The target is a DUF4402 domain-containing protein from an unclassified Novosphingobium.

Target sequence: MMALAVCACFHSTQGIAKERATAQARAEAIVVAPLSFFKVDDLDFARFIAGTTSGTIVMSPSGARAATGGVRLAGSAGTPARFAGFGRYNQVVSIAISNTSVRLTRVGGTETMRLDTFVIGSTPEAQLTTSPLAFRIASQSGMFNFPVGATLRVSARQAPGAYRGSFSVTLQYQ

Starting minibinder sequence: MSAIEILRKFSKESLERIKELLEFIEEIRGRPVDKFTMNGFELDGIWIDADKEFSVEDLLKVLEEK

Modelled complex:
């Protein structure tokens, strides 16, 4: 199967444009294979209990959660984000995120938690930043998929409730 | 246009490729995929310019229609 790496919710579409030519002039056209991808899973840290001291929850791209400091995990495991798509076999795709730190905001409130240190489940794992990371589409079918983990920073006595936010991954051919 | 109407506009080939990929993801993560979201891309000449959520149930219905 495959491999591969890639992502996200947001990308520019690539249109197919033909360069115009006239009689007695050179004609040139470049056909670009489309790069299409979609989200399968949101990044979900699941339930946890904040303590009297600050801490973190690290969600690995494999789906394992690890807590530090005052945080205590509860309930079922969460889910790393997962993206999947189609591209051209053997082409290199660059992957970047728009922001390396985003905030989750409490529903119905103003309290936040920082989400940062995004990690893609490549081999070896790599941190996603605003600097593009290159991956090759290794499947002859052009199919690819990848998980993304991250670190959630939890304040001491973080207000209980549901917290939501978003992050953006961009893919493009090199 | 509704999500299922968009799926009907995709070719059978494209829908089968999506299904295959989702089945592989189910295998990797060990639980069913019931939905997926397309955002800001083009497939089979159809442009999706904002988050559009699709159900796998609808995908399978449309595949059966074709």
């Amino acid at each position: 199967m495959m491999a591969l790496a890639v992502c996200a919710c947001f990308h520019s579409t690539q249109g197919i444009a033909k360069e115009r030519a006239t009689a007695q002039a050179r004609a040139e056209a470049i056909v670009v294979a489309p790069l299409s991808f979609f989200k399968v899973d949101d990044l979900d840290f699941a339930r946890f209990i904040a303590g009297t001291t600050s801490g973190t929850i690290v969600m690995s791209p494999s789906g394992a959660r690890a807590a530090t400091g005052g945080v205590r995990l509860a309930g079922s495991a969460g889910t790393p984000a997962r993206f999947a798509g189609f591209g051209r076999y053997n082409q290199v795709v660059s992957i970047a995120i728009s922001n390396t730190s985003v905030r989750l905001t409490r529903v119905g409130g103003t309290e936040t938690m920082r989400l940062d240190t995004f990690v893609i489940g490549s081999t070896p794992e790599a941190q996603l930043t605003t600097s593009p990371l290159a991956f090759r589409i290794a499947s002859q079918s052009g199919m690819f998929n990848f998980p993304v983990g991250a670190t959630l920073r939890v304040s001491a006595r973080q207000a209980p409730g549901a917290y939501r936010g978003s992050f953006s991954v961009t893919l493009q051919y090199q | 246009m509704s999500a299922i109407e968009i799926l009907r506009k995709f070719s059978k080939e494209s829908l089968e490729r999506i299904k295959e990929l989702l089945e592989f993801i189910e295998e990797i993560r060990g639980r069913p995929v019931d939905k997926f979201t397309m955002n800001g891309f083009e497939l089979d000449g159809i442009w999706i310019d904002a988050d559009k959520e699709f159900s796998v149930e609808d995908l399978l219905k449309v595949l059966e229609e074709k």

Nothing here was measured in a laboratory: all structures and outcomes are computed predictions.

Does R29Y/W47S strengthen the binder's hold on the target? No, predicted binding is weaker than for the starting design, which remains the baseline. Binder R29, on the second helix, forms a salt bridge with target D41, while binder W47, on the second strand, has no steady contact. Tyrosine cannot supply the positive charge, which may explain the loss, but the variant cannot be placed reliably and either substitution could be responsible.

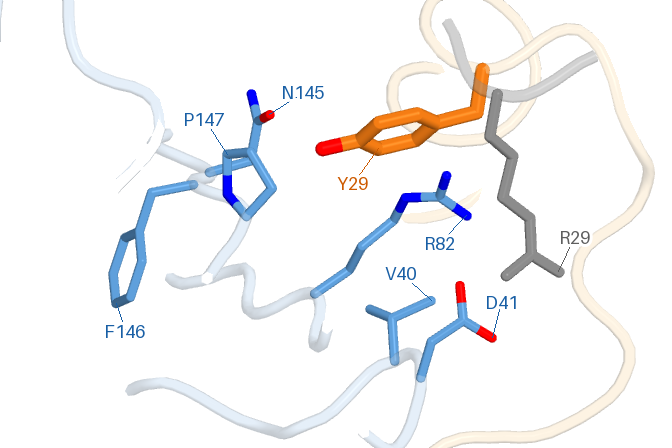
R29Y near target V40, D41 and R82, with the old side chain gray, the new one orange and target residues blue. Here and below, any dashes link polar atoms that lie close in one sampled model; only those that persist from model to model count as bonds in the text.

Predict the consequence of L21R/R29E for target engagement. Probably much weaker engagement. Binder L21, on the second helix, lies against target F38, A84, G85, F86 and M143. Arginine would bring a charge into this hydrophobic patch, and glutamate at binder position 29 would face the like-charged target D41. Both are plausible penalties, though no dependable complex emerges to confirm them.

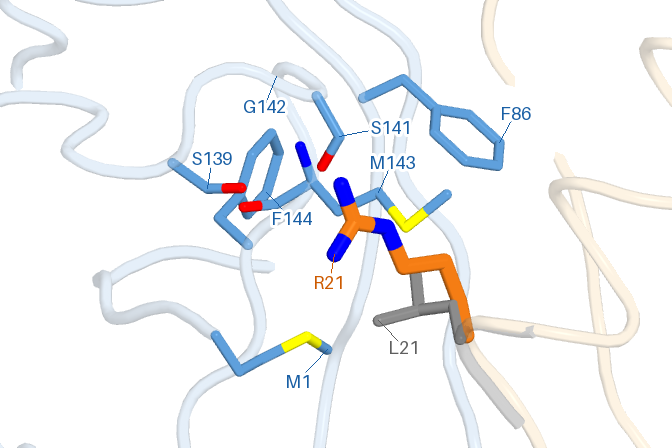
L21R laid onto the earlier design's pose, near target F86, S141 and M143.

R29H/T37I: keep or toss, binding-wise? Toss; predicted binding worsens greatly, and the binder's placement becomes uncertain. Histidine is shorter than arginine and mostly neutral, so it is probably a poor partner for target D41. Binder T37, on the first strand, rests on target K39 and shares a backbone hydrogen bond with it. Isoleucine could keep that bond, but its part in the loss is unknown.

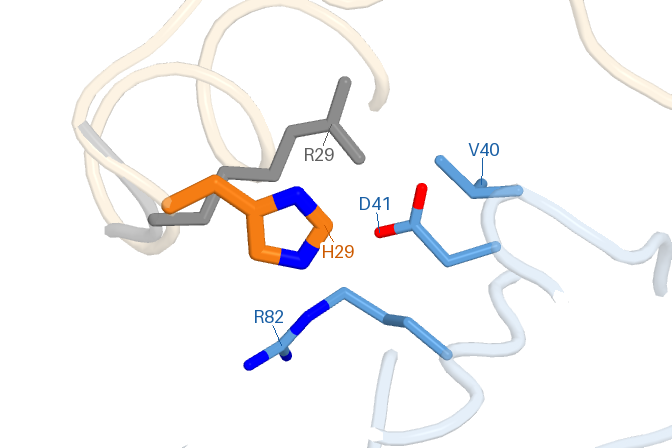
R29H laid onto the earlier design's pose, near target V40, D41 and R82.

Is the F24W/N39I variant expected to keep, gain or lose binding? It is likely to gain binding, and becomes the baseline. On the second helix, binder F24 only grazes target N145, whereas the larger W24 lies against target M143 and F144. On the first strand, binder N39 has no steady contact, whereas I39 meets target A29, F37 and K39 and pairs its backbone with target F37. Isoleucine favors strands and may steady this pairing. Either substitution could drive the gain, which comes despite binder L22 leaving target F38.

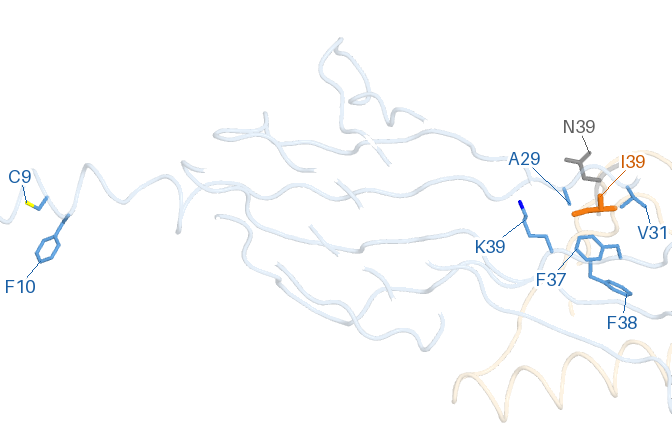
N39I beside target A29, F37 and K39.

Does R17N/I39T impair binding? Yes, predicted binding is severely impaired. On the second helix, binder N17 still touches target F86 and M143 but lacks arginine's hydrogen bond to the backbone of target S141. Binder T39 loses all of isoleucine's steady contacts. Threonine is branched like isoleucine, so hydrophobic bulk may matter more than branching here, although the trial does not separate the substitutions.

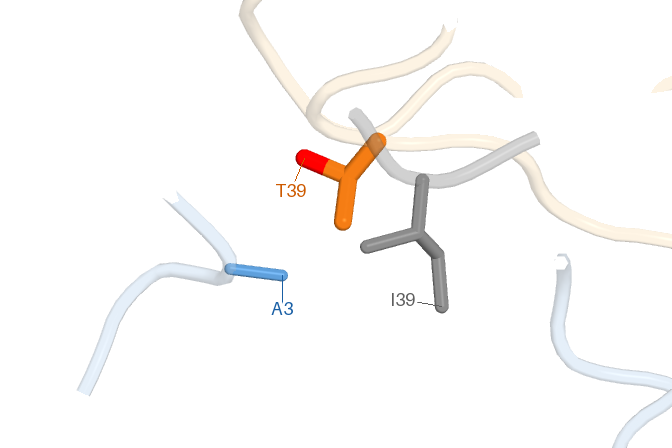
I39T near target A3, with the old binder laid onto the new pose.

Does I39F/E42D strengthen binding? No, binding is predicted to weaken. Binder F39 keeps the backbone bond to target F37 and touches target F37, F38 and K39, but gives up target A29. Farther along the strand, binder E42 has a backbone hydrogen bond to target S36, while D42 only brushes target P34 and S36. A poorer fit of the ring, or aspartate's low preference for strands, could account for the decline.

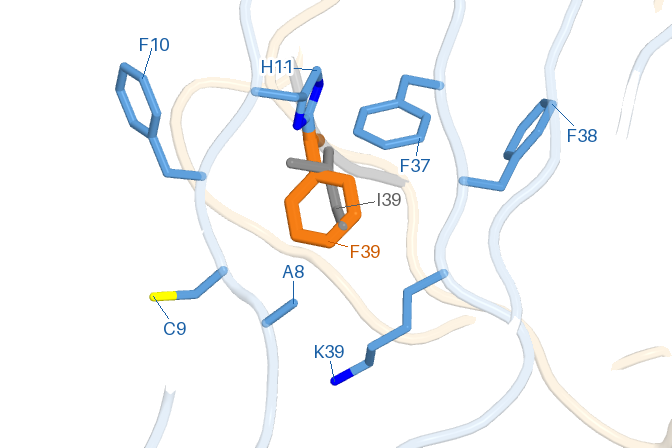
I39F near target F37, F38 and K39, with the old binder laid onto the new pose.

What does T37I/I39D do to target engagement? It probably makes engagement much weaker. Binder I37 preserves threonine's packing and backbone bond with target K39. Binder D39, however, makes no lasting contact, and binder I18 comes away from target F38. The likelier cause is aspartate, whose charge would be costly to bury against target A29 and F37.

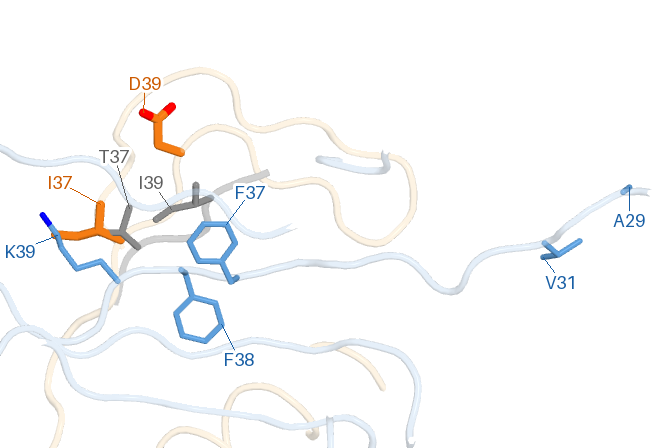
I39D and T37I beside target A29, F37 and K39.

E20M/L22W: keep or toss? Toss; modelled binding worsens. Both positions lie on the binder's second helix. Binder E20 rests against target M143, which M20 hardly reaches. Binder L22 only skims target V40, while W22 packs against target F38 and V40. The added hydrophobic contact brings no net benefit, and the contacts do not clearly explain why.

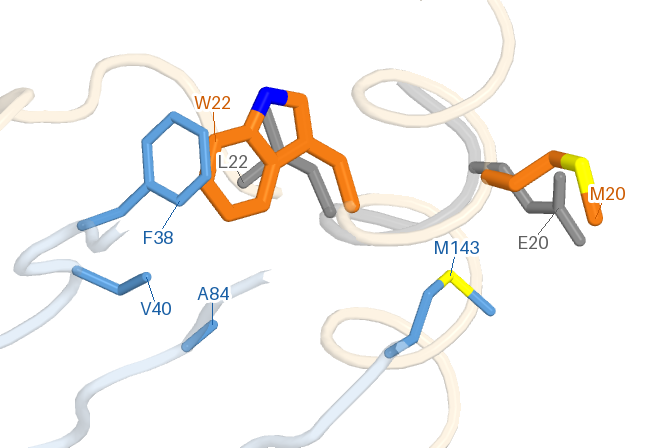
L22W and E20M with target F38, V40, A84 and M143.

Should we expect the I25M/M38I variant to keep, gain or lose binding? It is likely to gain, and both substitutions join the baseline. On the second helix, binder M25 retains isoleucine's contacts with target V40, R82 and N145 and adds target A84, perhaps because it is longer and more flexible. On the first strand, binder I38 touches target F38 as methionine did. Binder W24, R29 and I39 also gain contact with target N145, R82 and F38, respectively. The credit belongs to the pair.

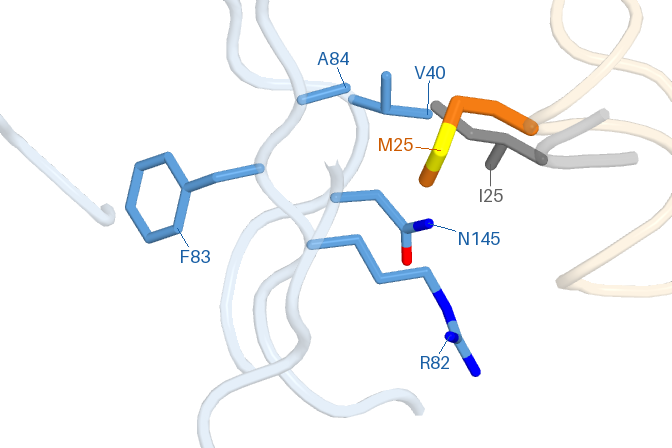
I25M among target V40, R82, A84 and N145.

Does E42P/D49Q impair binding? Yes, computed binding falls sharply. Binder E42 has only a glancing contact with target S36 in this baseline, and P42 settles against target P34. Binder position 49, on the second strand, has no steady contact before or after. Proline lacks a backbone amide hydrogen and may distort the first strand, but the contacts alone do not explain so large a loss.

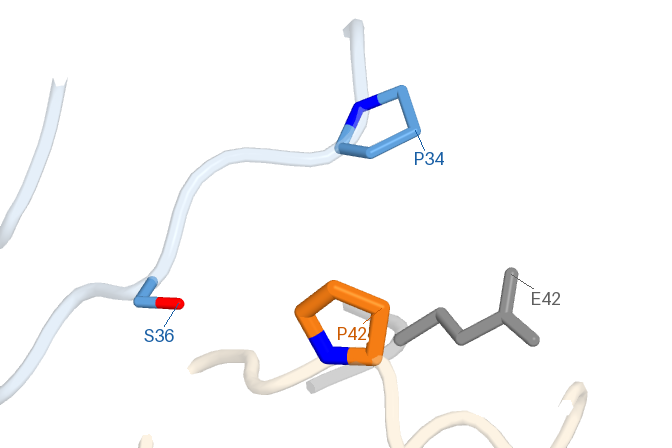
E42P beside target P34 and S36.

Does M25H/A50Y strengthen binding? No, predicted binding gets far weaker, and no trustworthy arrangement of the complex remains. Histidine puts a rigid, polar ring where binder M25 fits among target V40, R82, A84 and N145, which plausibly spoils the packing. Binder A50 sits in a loop without steady target contact, though a bulky tyrosine there could also do harm.

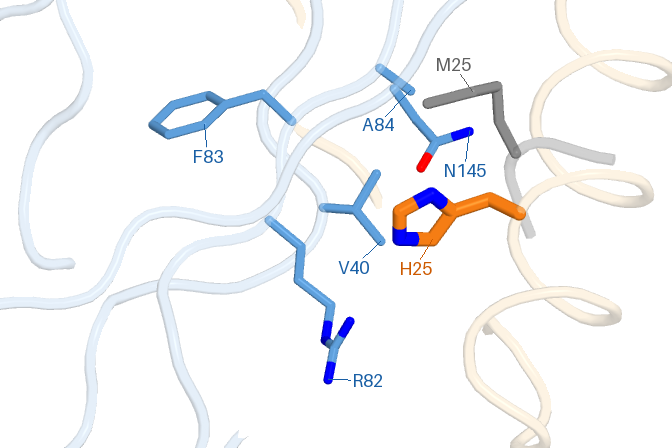
M25H with target V40, R82, A84 and N145.

Predict the consequence of I4K/D49Q for target engagement. Probably stronger engagement, and this variant becomes the baseline. Binder position 4, on the first helix, has no steady target contact with either side chain. Binder Q49 lightly touches target A29, I30 and V31, where a neutral amide may be more welcome than aspartate's charge. Such faint contacts leave the gain largely unexplained, but the result points to proline as the liability in E42P/D49Q.

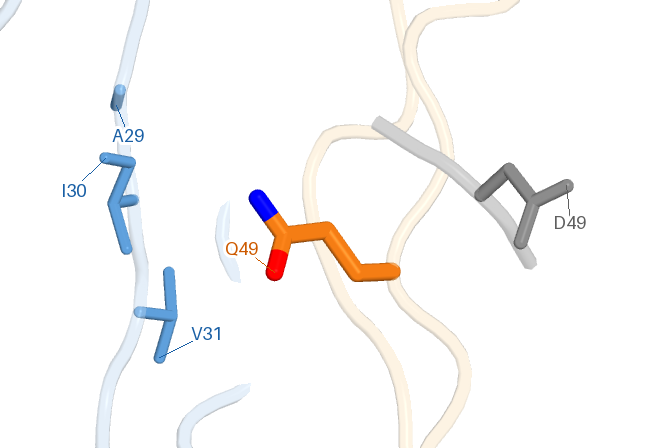
D49Q beside target A29, I30 and V31.

R17E/G40Y: keep or toss, binding-wise? Toss; binding is expected to worsen. Binder E17 stays on target F86 but, like asparagine earlier, loses the hydrogen bond to target S141. Glutamate's charged side chain cannot donate such a bond. On the first strand, binder Y40 keeps glycine's backbone pairing with target F37 and adds contact with target V31. Meanwhile binder I18, L21 and F36 lose target F86, G85 and F38, respectively, suggesting a wider loosening that either substitution might cause.

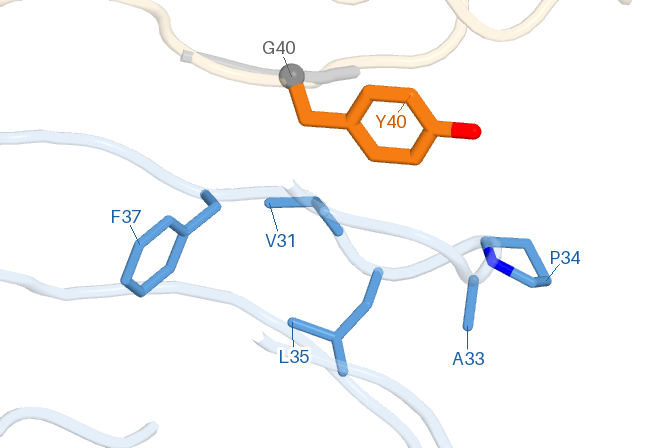
G40Y near target V31, L35 and F37.

Would the F36L/W47P variant be expected to keep, gain or lose binding? It is likely to gain, and is carried forward as the baseline. On the first strand, binder L36 keeps target F38 and also reaches target V40. Binder W47, by now lying on target V31 and P34, gives way to a proline against target A33. Binder F41 gains a backbone pairing with target L35, and binder Q49 bonds to the backbone of target A29. The smaller side chains may let the strands settle closer, outweighing the loss of binder R31's salt bridge to target D41 and some packing by binder R29.

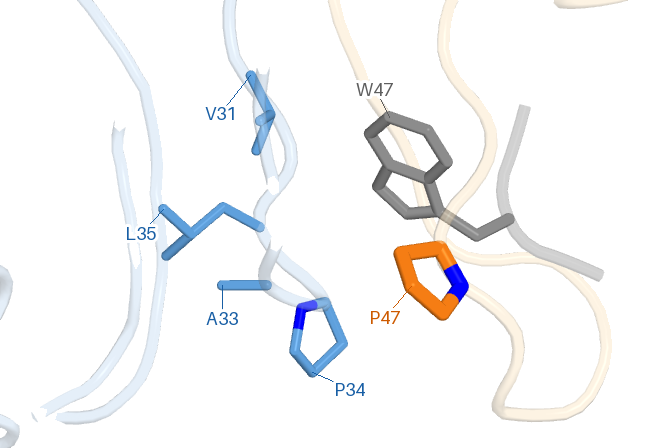
W47P near target V31, A33 and P34.

Does L21F/T37S impair binding? Yes, a large loss is predicted. Binder F21 keeps target A84 and M143 but trades target F38 and G85 for V40 and N145, while binder M25 loses target A84. Binder S37 retains threonine's contacts with target K39. The ring may therefore be crowding the neighboring methionine. Together with the L21R trial, this suggests that binder position 21 needs leucine's size as well as its hydrophobicity.

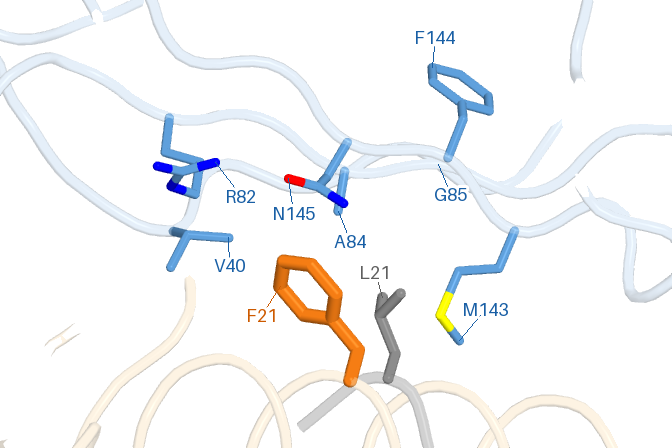
L21F among target V40, A84, M143 and N145.

Does M25I/P47L strengthen binding? No, modelled binding gets much weaker. Back as isoleucine, binder residue 25 holds target V40 but loses target R82, A84 and N145, consistent with methionine's reach being useful. Binder L47 extends beyond target A33 to V31 and V32, yet the backbone bond between binder F41 and target L35 disappears. Both helix packing and strand pairing seem to suffer.

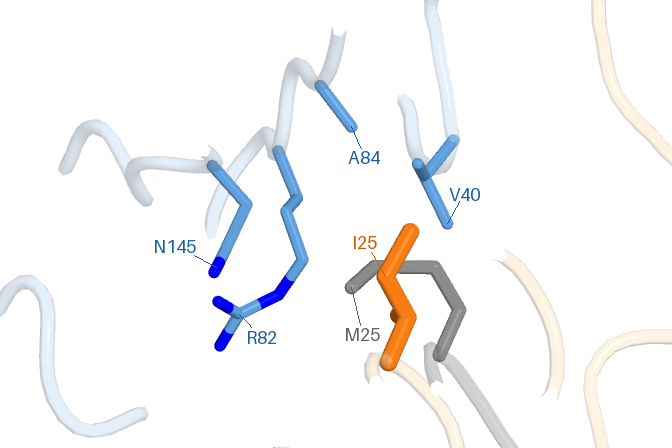
M25I with target V40, R82, A84 and N145.

What follows from L36F/I39N for target engagement? Probably far weaker engagement. Both substitutions restore starting residues. Binder F36 keeps target F38 but loses target V40. Binder I39 contacts target A29, F37, F38, K39 and F83, whereas N39 merely grazes target F37. The binder shifts, and its G40 and F41 lose their backbone bonds to the target. This fits the idea that a hydrophobic residue at position 39 anchors the strand.

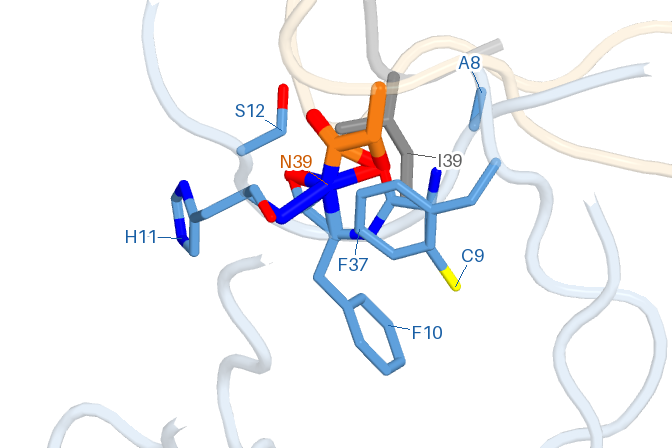
I39N near target C9, F10 and F37, with the old binder laid onto the new pose.

W24L/L36Q: keep or toss? Toss; predicted binding worsens greatly, leaving no reliable placement. Leucine offers less surface than binder W24 spreads over target M143, F144 and N145, and glutamine brings a polar amide to where binder L36 meets target F38 and V40. Lost hydrophobic packing at either site is a reasonable guess.

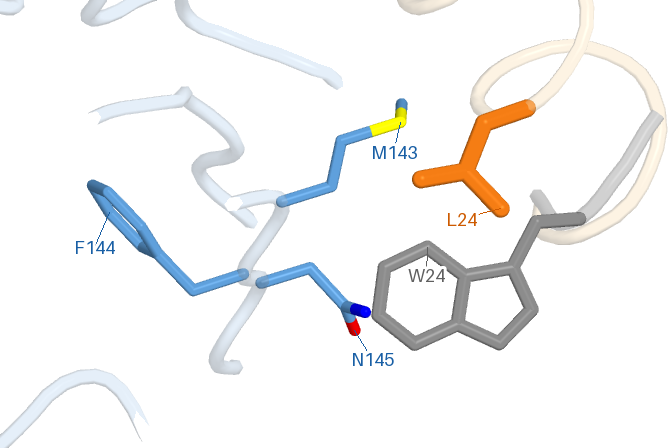
W24L beside target M143, F144 and N145.

Is the L36F/E42P variant expected to keep, gain or lose binding? It is likely to lose a great deal. Binder F36 again misses target V40. Binder P42 touches target P34, as glutamate does in the baseline, and adds target L35. However, binder F41 and Q49 lose their hydrogen bonds to the backbones of target L35 and A29, and new contacts apparently cannot compensate. Each substitution has appeared in another large loss, so neither can be singled out.

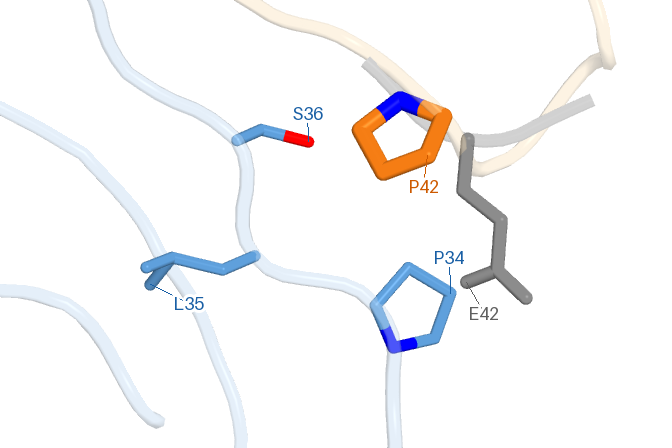
E42P beside target P34, L35 and S36.

The best design overall is the baseline reached with F36L/W47P. It carries I4K/F24W/I25M/F36L/M38I/N39I/W47P/D49Q, has a confidently modelled interface, and is predicted to bind far better than the starting design.

Final sequence: MSAKEILRKFSKESLERIKELLEWMEEIRGRPVDKLTIIGFELDGIPIQADKEFSVEDLLKVLEEK

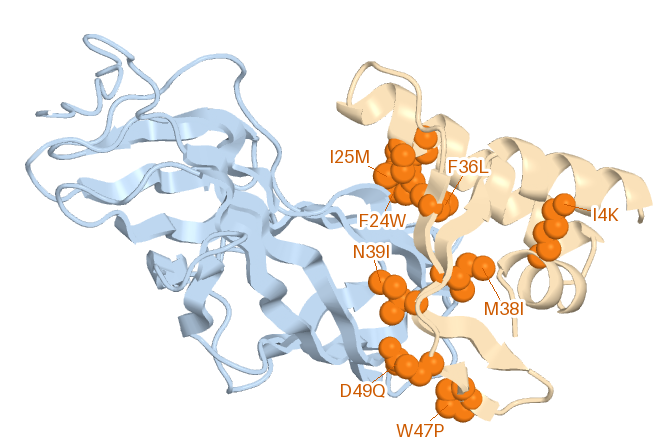
The whole final complex, with the target pale blue, the binder pale orange and side chains that differ from the start as orange spheres.

For this target, the predictions favor a binder that pairs a strand with target L35, F37 and K39, here through the backbones of binder F41, G40, I39 and T37. Isoleucine is the preferred side chain at binder position 39, and the aliphatic binder L36 and I38 cover target F38. On the neighboring strand, a compact P47 suits target A33, and a neutral Q49 bonds to the backbone of target A29 and V31.

They also favor a helix laid across the patch around target A84, F86 and M143, with leucine at binder position 21, tryptophan at 24 and methionine at 25. Arginines flank this core, with binder R17 bonding to the backbone of target S141 and binder R29 pairing with target D41.

Because substitutions came in pairs, each preference is an inference. With that caution, the predictions argue against replacing those arginines, putting polar or charged residues at binder positions 21, 25, 36 or 39, or introducing proline at 42. They also disfavor phenylalanine at 21, 36 and 39, where a well-fitting aliphatic side chain appears to serve better than a larger ring.